A phenylalanine sits beside a valine in a short loop, the only aromatic residue at a site otherwise rich in basic and aliphatic side chains. That loop and the nearby helices belong to our target, an immunity 52 family protein from Gammaproteobacteria. The binder is a nanobody, numbered sequentially along its chain rather than by an antibody scheme.

Target sequence: MRFEDGGALVAAIPDVKPIVIRVIQLAVELWPELDWCVLAPKDHYLRTKVFKDRQTVGWVGFCPHVLRAGDFPSADQLIDIPKRGTLIVSCPQVMDEGKRADVQRVAEIDIKLAELGYLPLFMN

Starting nanobody: QVQLQESGGGLVQPGGSLRLSCAASGSSFSEYNMGWYRQPPGKQREWVATILSTGLTFYADSVKGRFAISRDNAKNTVYLQMNDLKPEDTAVYYCNARYDYDESWGQGTQVTVSS

Co-folded model of the target and the binder:
């Protein structure tokens, strides 16, 4: 799951973060086969990803692994989803791919996930 | 579509240094994210380093602290400074450029680290 033209709409909704977290939690609970789910601005996929051929955590992403908070100091939140994995909130507010700080946070998380072997190839 | 040509590879002793260059032809170089990948003998191509159009740099753990990626937008060139080279750094090094949906690869330059 990724947003494209809806990214500006998501950014315009006040207090959108709890809504997004709940929507992704529900998707993960309702689809046991869901491997990876991310909400990110379209331009992040085109301009600010570190890896060309791998997934990204984006702003809010689901990773089907248990994660240790100490491994991800750049993440805003790690939310355990029991028996499923971890929901990663990279930035405290909607990710802005034009902000260096937001891009840096997402990149550091993606790099660490890749080092752990948890960042899938994008080709599927 | 940008065309890329790598240079600066060669034979070097362990502990030595090399500087790779990647010259880009085409417009809008400053908007491209640039990267270096390498393919060791008998292995799959692996990511080495990325420099975003914003200037942010990122490195694989295996090269962090030894390699430095940089860019010169006036010369349409990206560099990889490789220090403290080890035999496991032996590979063909490829330059990659990505902007929007456009992606280009260079032909590669051989780096061999051998005593």

Every structure and every effect on binding described here is a computer prediction, not a measurement. The starting nanobody has no reliably modelled position on the target, and it serves as the current lead until a variant outperforms it.

Round 1 makes the replacement Phe58→Trp in the binder's CDR2, where no contacts can yet be assigned. The predicted effect is negative. The variant also lacks a dependable pose, so there is no interface from which to read a reason.

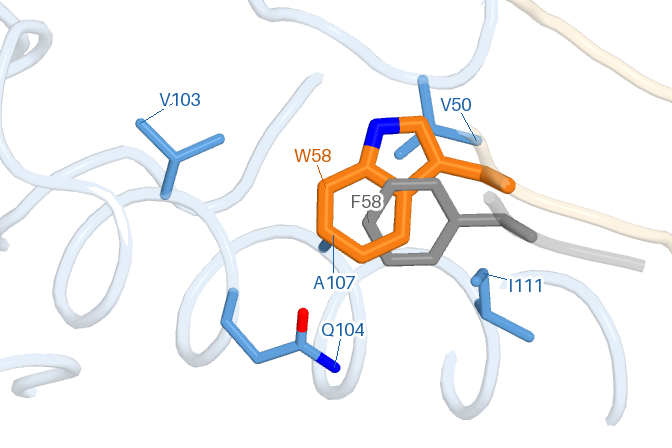
Phe58→Trp with target Val50, Gln104, Ala107 and Ile111; in the close-ups, the old side chain is gray, the new one orange and the target's residues blue. Here and below, any dashes link polar atoms that lie close in one sampled model; the description keeps to bonds found in a majority of the models.

Round 2 tries Leu56→Glu, at another CDR2 position with no known partners. Trading this hydrophobic side chain for an acid is expected to hurt. The binder's placement stays uncertain, which leaves the result unexplained.

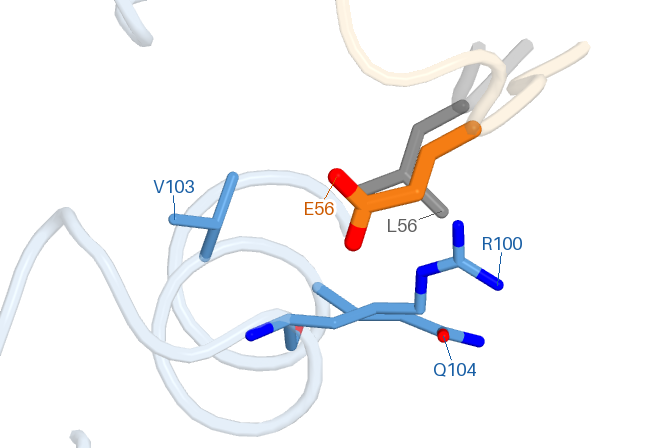
Leu56→Glu with target Arg100, Val103 and Gln104.

Round 3 combines Thr54→Ile in CDR2 with Asp100→Gly in CDR3, neither of which has defined contacts beforehand. The variant comes out far ahead in the prediction and becomes the current lead, carrying both replacements forward.

A credible pose now appears. Binder Ile54 packs against target Val103 and hydrogen-bonds through its backbone to target Arg100, while binder Gly100 forms a backbone-to-backbone hydrogen bond with target Leu46. Isoleucine plausibly suits its nonpolar neighbor, and glycine may let CDR3 approach closely, but we cannot divide the credit between them.

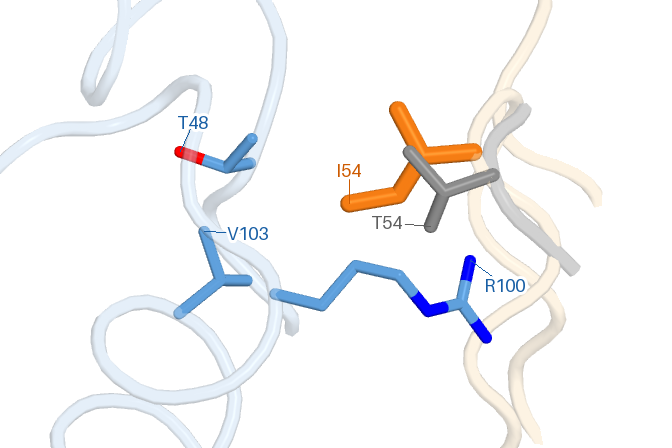
Thr54→Ile with target Thr48, Arg100 and Val103.

Round 4 pairs Ile54→Asn with Phe58→Tyr. In the current lead, Ile54 meets target Arg100 and Val103, and Phe58 lies against target Val50, Gln104, Ala107 and Ile111. The pair is predicted to be very harmful, and the pose becomes unreliable. Both replacements bring polar groups to largely nonpolar contacts, so either could be responsible.

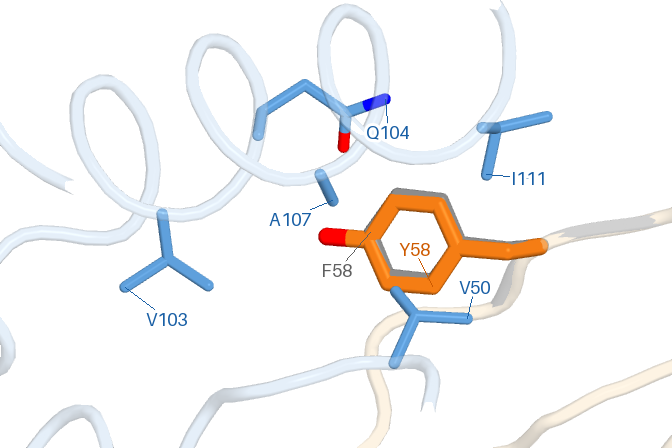
Phe58→Tyr, laid onto the earlier design's pose, with target Val50, Gln104, Ala107 and Ile111.

Round 5 tests Leu52→Glu in CDR2, where the leucine rests on target Thr48. This variant is predicted to bind much more weakly. Glutamate still reaches Thr48, so simply touching that residue is not enough. A likely cost is that a charged group must give up water at a spot better suited to hydrocarbon.

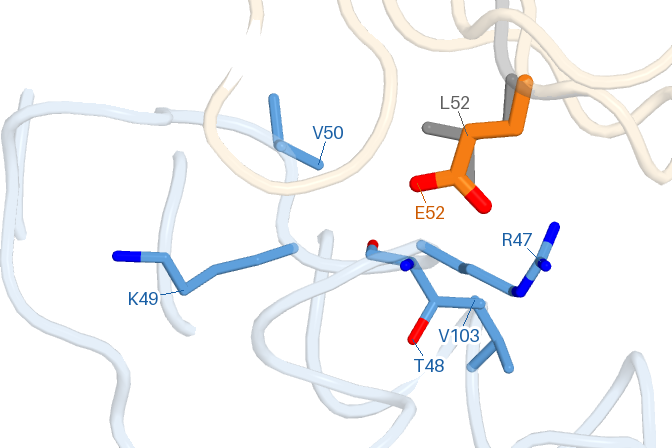
Leu52→Glu with target Arg47, Thr48, Lys49 and Val103.

Round 6 brings together Leu56→Trp and Phe58→Leu. Binder Leu56 touches target Arg100 and Val103, and Phe58 covers its patch of Val50, Gln104, Ala107 and Ile111. The variant comes out behind in the prediction.

The pose shifts, with Trp56 extending to target Gly98 and Lys99 and Leu58 retaining only Gln104. Binder Glu31 and Tyr59 gain backbone hydrogen bonds, and Asn33 switches its bond from the backbone of target Arg47 to that of Lys49. Meanwhile, binder Trp47 leaves target Val50 and Phe51. The new polar contacts apparently fail to repay the lost hydrophobic packing.

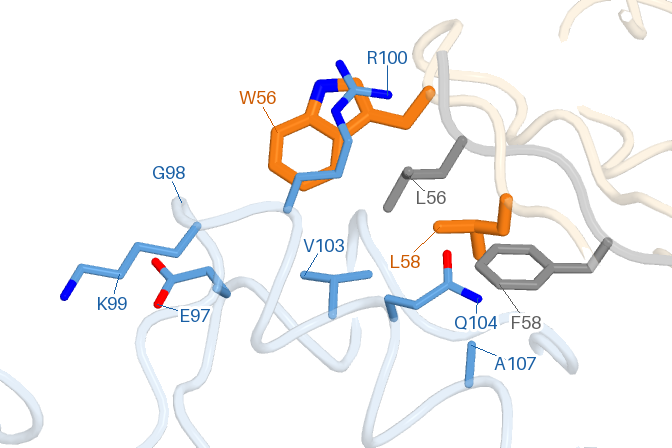
Leu56→Trp and Phe58→Leu with target Lys99, Arg100, Val103, Gln104 and Ala107.

Round 7 introduces Asn33→Tyr in CDR1 together with Leu52→Phe. The asparagine hydrogen-bonds to the backbone of target Arg47, and the leucine contacts Thr48. The predicted effect is strongly negative.

Tyr33 leans on target Arg47 and bonds to the Lys49 backbone instead. Phe52 spreads over target Thr48, Lys49, Val50 and Val103, while binder Phe58 loses Val50. The two rings may crowd the interface, though neither can be blamed alone. Touching more residues need not mean fitting better.

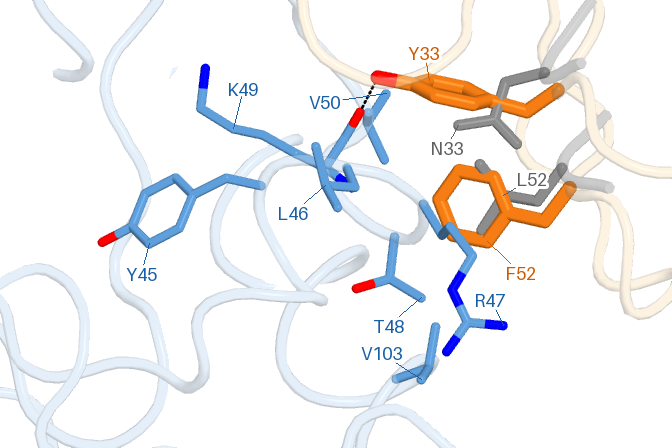
Leu52→Phe and Asn33→Tyr with target Arg47, Thr48, Lys49, Val50 and Val103.

Round 8 makes the replacement Glu103→Gln in CDR3, at a residue that lies against target Lys52. It is predicted to be harmful. Glutamine keeps that contact and adds a hydrogen bond to target Asp53, and binder Tyr101 gains a backbone bond to Lys52. These gains do not account for the outcome, but losing a negative charge beside a lysine might.

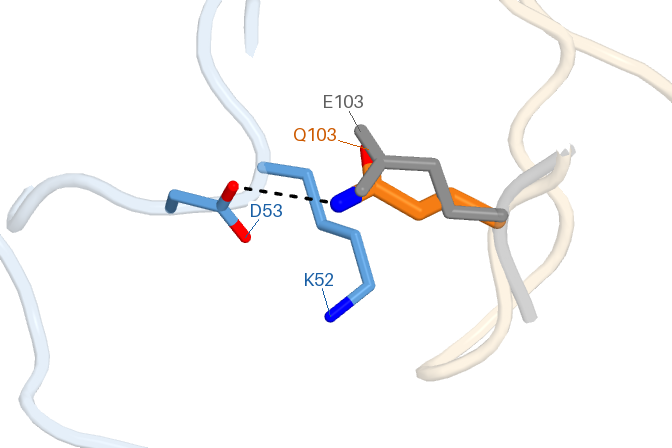
Glu103→Gln with target Lys52 and Asp53.

Round 9 tries Leu56→Ile, exchanging the side chain that meets target Arg100 and Val103 for its isomer. This is expected to hurt badly, and the model can no longer place the binder with confidence. Size and hydrophobicity hardly change, so shape is the likely issue: isoleucine branches nearer the backbone, which may disturb the packing or the CDR2 loop itself.

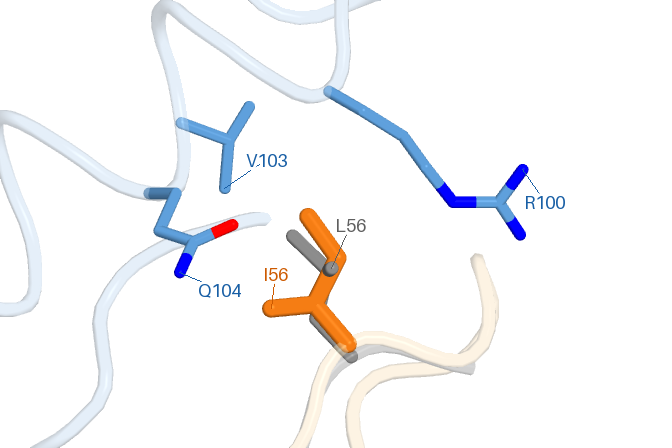
Leu56→Ile with target Arg100, Val103 and Gln104.

Round 10 examines Phe58→Leu alone, removing the ring that spans target Val50, Gln104, Ala107 and Ile111. The variant is predicted to bind more weakly. Leucine holds the three nonpolar partners but loses Gln104, and binder Asp61 now touches target Glu115, a like charge. The phenyl ring seems to fit this patch especially well, remembering that the bulkier tryptophan also fell behind in the starting design.

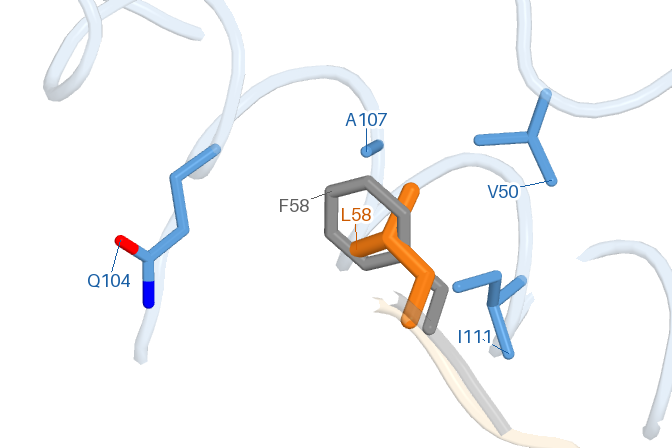
Phe58→Leu with target Val50, Gln104, Ala107 and Ile111.

Round 11 couples Phe58→Tyr with Arg98→Asn in CDR3. Phe58 occupies the same patch, while Arg98 hydrogen-bonds to the backbone of target Lys49 and Val50 and rests against Lys52. Together they are expected to hurt.

Tyr58 loses target Gln104, and Asn98 keeps the Lys52 contact but neither hydrogen bond, probably because it is too short. Either loss could matter. The pose survives with Tyr58 here, which hints that Asn54 contributed to its collapse in round 4.

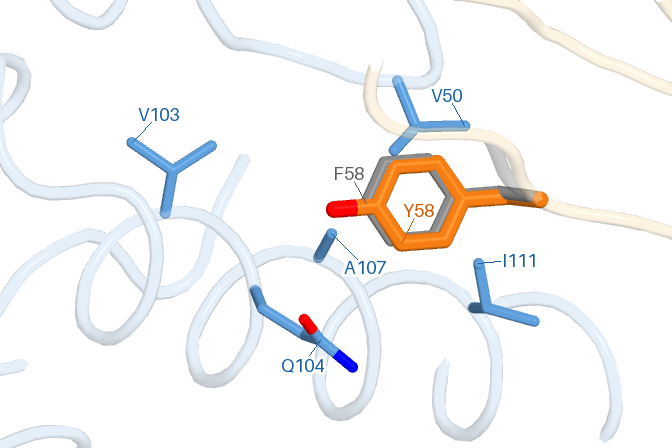
Phe58→Tyr with target Val50, Gln104, Ala107 and Ile111.

Round 12 tests Tyr99→Phe, at a CDR3 residue that only grazes target Leu46 and Arg47. The replacement is predicted to be harmless, though it offers no clear gain. Phenylalanine just brushes Arg47, and the hydroxyl appears to have been contributing little.

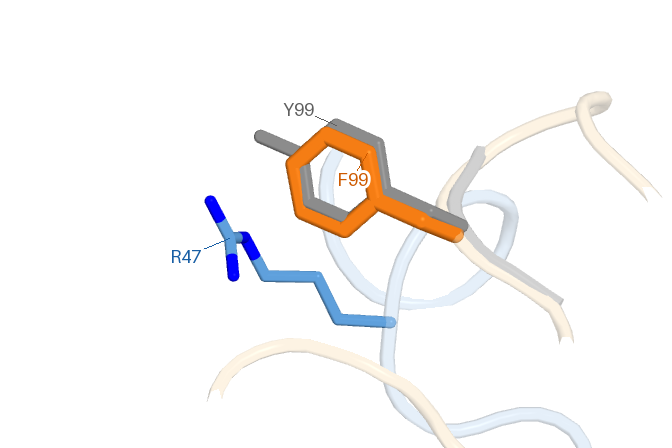
Tyr99→Phe with target Arg47.

Round 13 joins Leu52→Lys to Glu103→Gln, changing the binder residues that touch target Thr48 and Lys52, respectively. The variant comes out far behind in the prediction and has no trustworthy pose. Gln103 alone carried a smaller penalty, so the lysine probably adds to the damage. It would bring a positive charge into a nonpolar contact near the target's own basic residues.

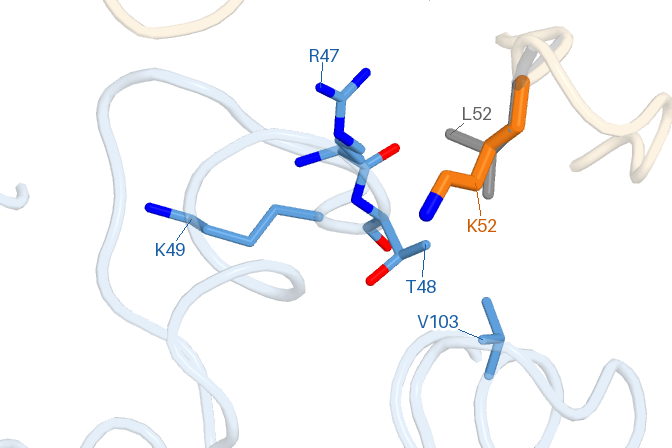
Leu52→Lys, laid onto the earlier design's pose, with target Arg47, Thr48, Lys49 and Val103.

Round 14 makes the replacement Tyr99→Gln, removing the ring that skims target Leu46 and Arg47. The predicted effect is neutral. Glutamine makes no consistent contact with the target, which suggests that the current lead depends little on this side chain.

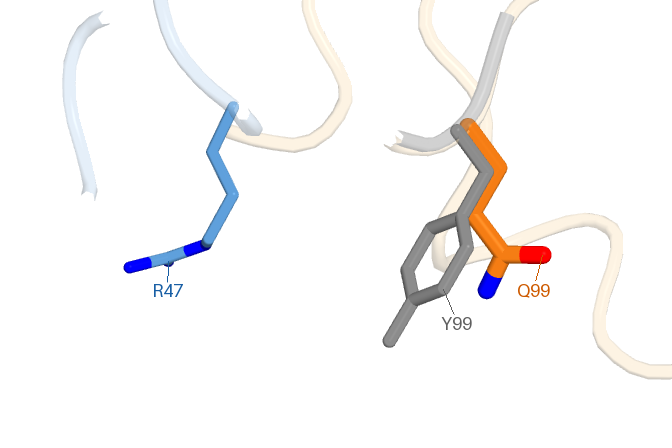
Tyr99→Gln with target Arg47.

Round 15 tries Leu52→Asp, again at the contact with target Thr48. It is predicted to be severely harmful, and the binder no longer settles into a convincing position. With glutamate, lysine and aspartate variants all faring poorly, the simplest inference is that this position dislikes charge of either sign.

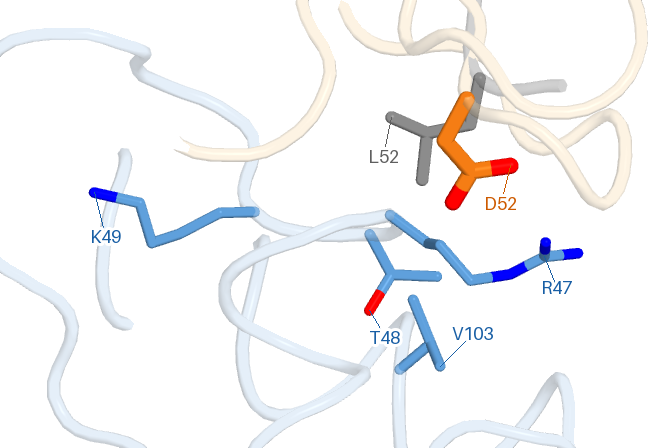
Leu52→Asp with target Arg47, Thr48, Lys49 and Val103.

Round 16 tests Gly55→Gln in CDR2, where glycine makes only a glancing contact with target Arg100. The variant comes out about level in the prediction. Glutamine finds no lasting partner and presumably points into solvent, so the current lead stays as it is.

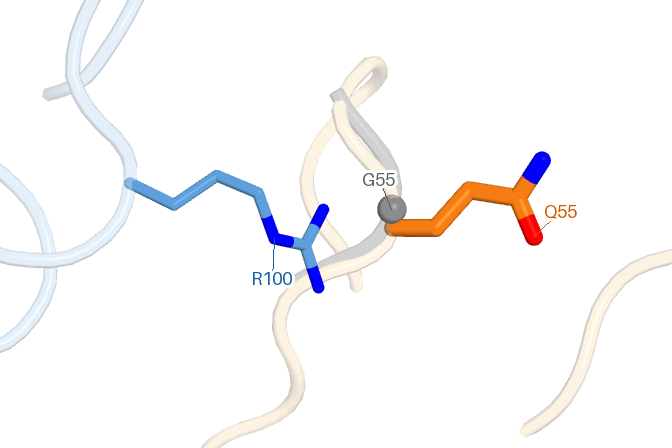
Gly55→Gln with target Arg100.

Round 17 makes the replacement Arg98→Tyr. The arginine bonds to the backbone of target Lys49 and Val50 and lies against Lys52. The change is predicted to be helpful, and this variant becomes the current lead.

Tyr98 keeps the Lys49 hydrogen bond and the Lys52 contact. The bond to target Val50 goes, but binder Thr50 now packs against that valine. Tyrosine may suit the loop because it still reaches the backbone without bringing a positive charge close to two lysines. Asparagine was also neutral, but it lost both bonds and was tested only alongside another replacement.

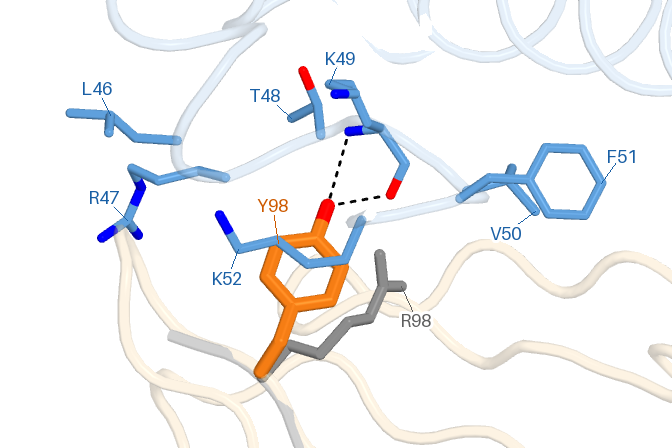
Arg98→Tyr with target Lys49, Val50, Phe51 and Lys52.

The best design overall therefore carries Thr54→Ile, Asp100→Gly and Arg98→Tyr. It comes out far ahead of the starting nanobody in the prediction, with a confidently modelled interface.

Final nanobody: QVQLQESGGGLVQPGGSLRLSCAASGSSFSEYNMGWYRQPPGKQREWVATILSIGLTFYADSVKGRFAISRDNAKNTVYLQMNDLKPEDTAVYYCNAYYGYDESWGQGTQVTVSS

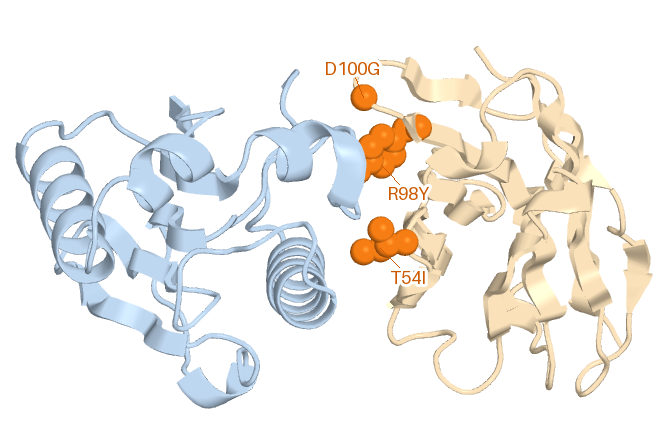
The whole final complex, with the target pale blue, the binder pale orange and the side chains that differ from the start as orange spheres.

What does this target want from a binder? On its helical face and the adjoining valine, the predictions favor hydrophobic side chains of the right shape. Binder Phe58 covers target Val50, Gln104, Ala107 and Ile111, with framework Trp47 alongside on Val50, Phe51 and Ile111. Binder Ile54 and Leu56 share target Val103 and Arg100, and binder Leu52 sits on Thr48.

From target Leu46 to Lys52, the predictions favor hydrogen bonds to the backbone, supplied by binder Asn33, Tyr98 and Gly100. Acids suit the basic side chains here: binder Glu31 forms a salt bridge with target Arg47, and binder Glu103 lies against target Lys52. Binder positions 55 and 99 tolerate the replacements tried, while the like-charge approach of binder Asp61 to target Glu115 remains untested.

The predictions argue against charge at binder position 52, isoleucine or glutamate at 56, trading away the phenylalanine at 58, and neutralizing the acid at 103. They also discourage adding bulk merely to gain contacts, since the variants that did so at 33, 52 and 56 gave up packing elsewhere.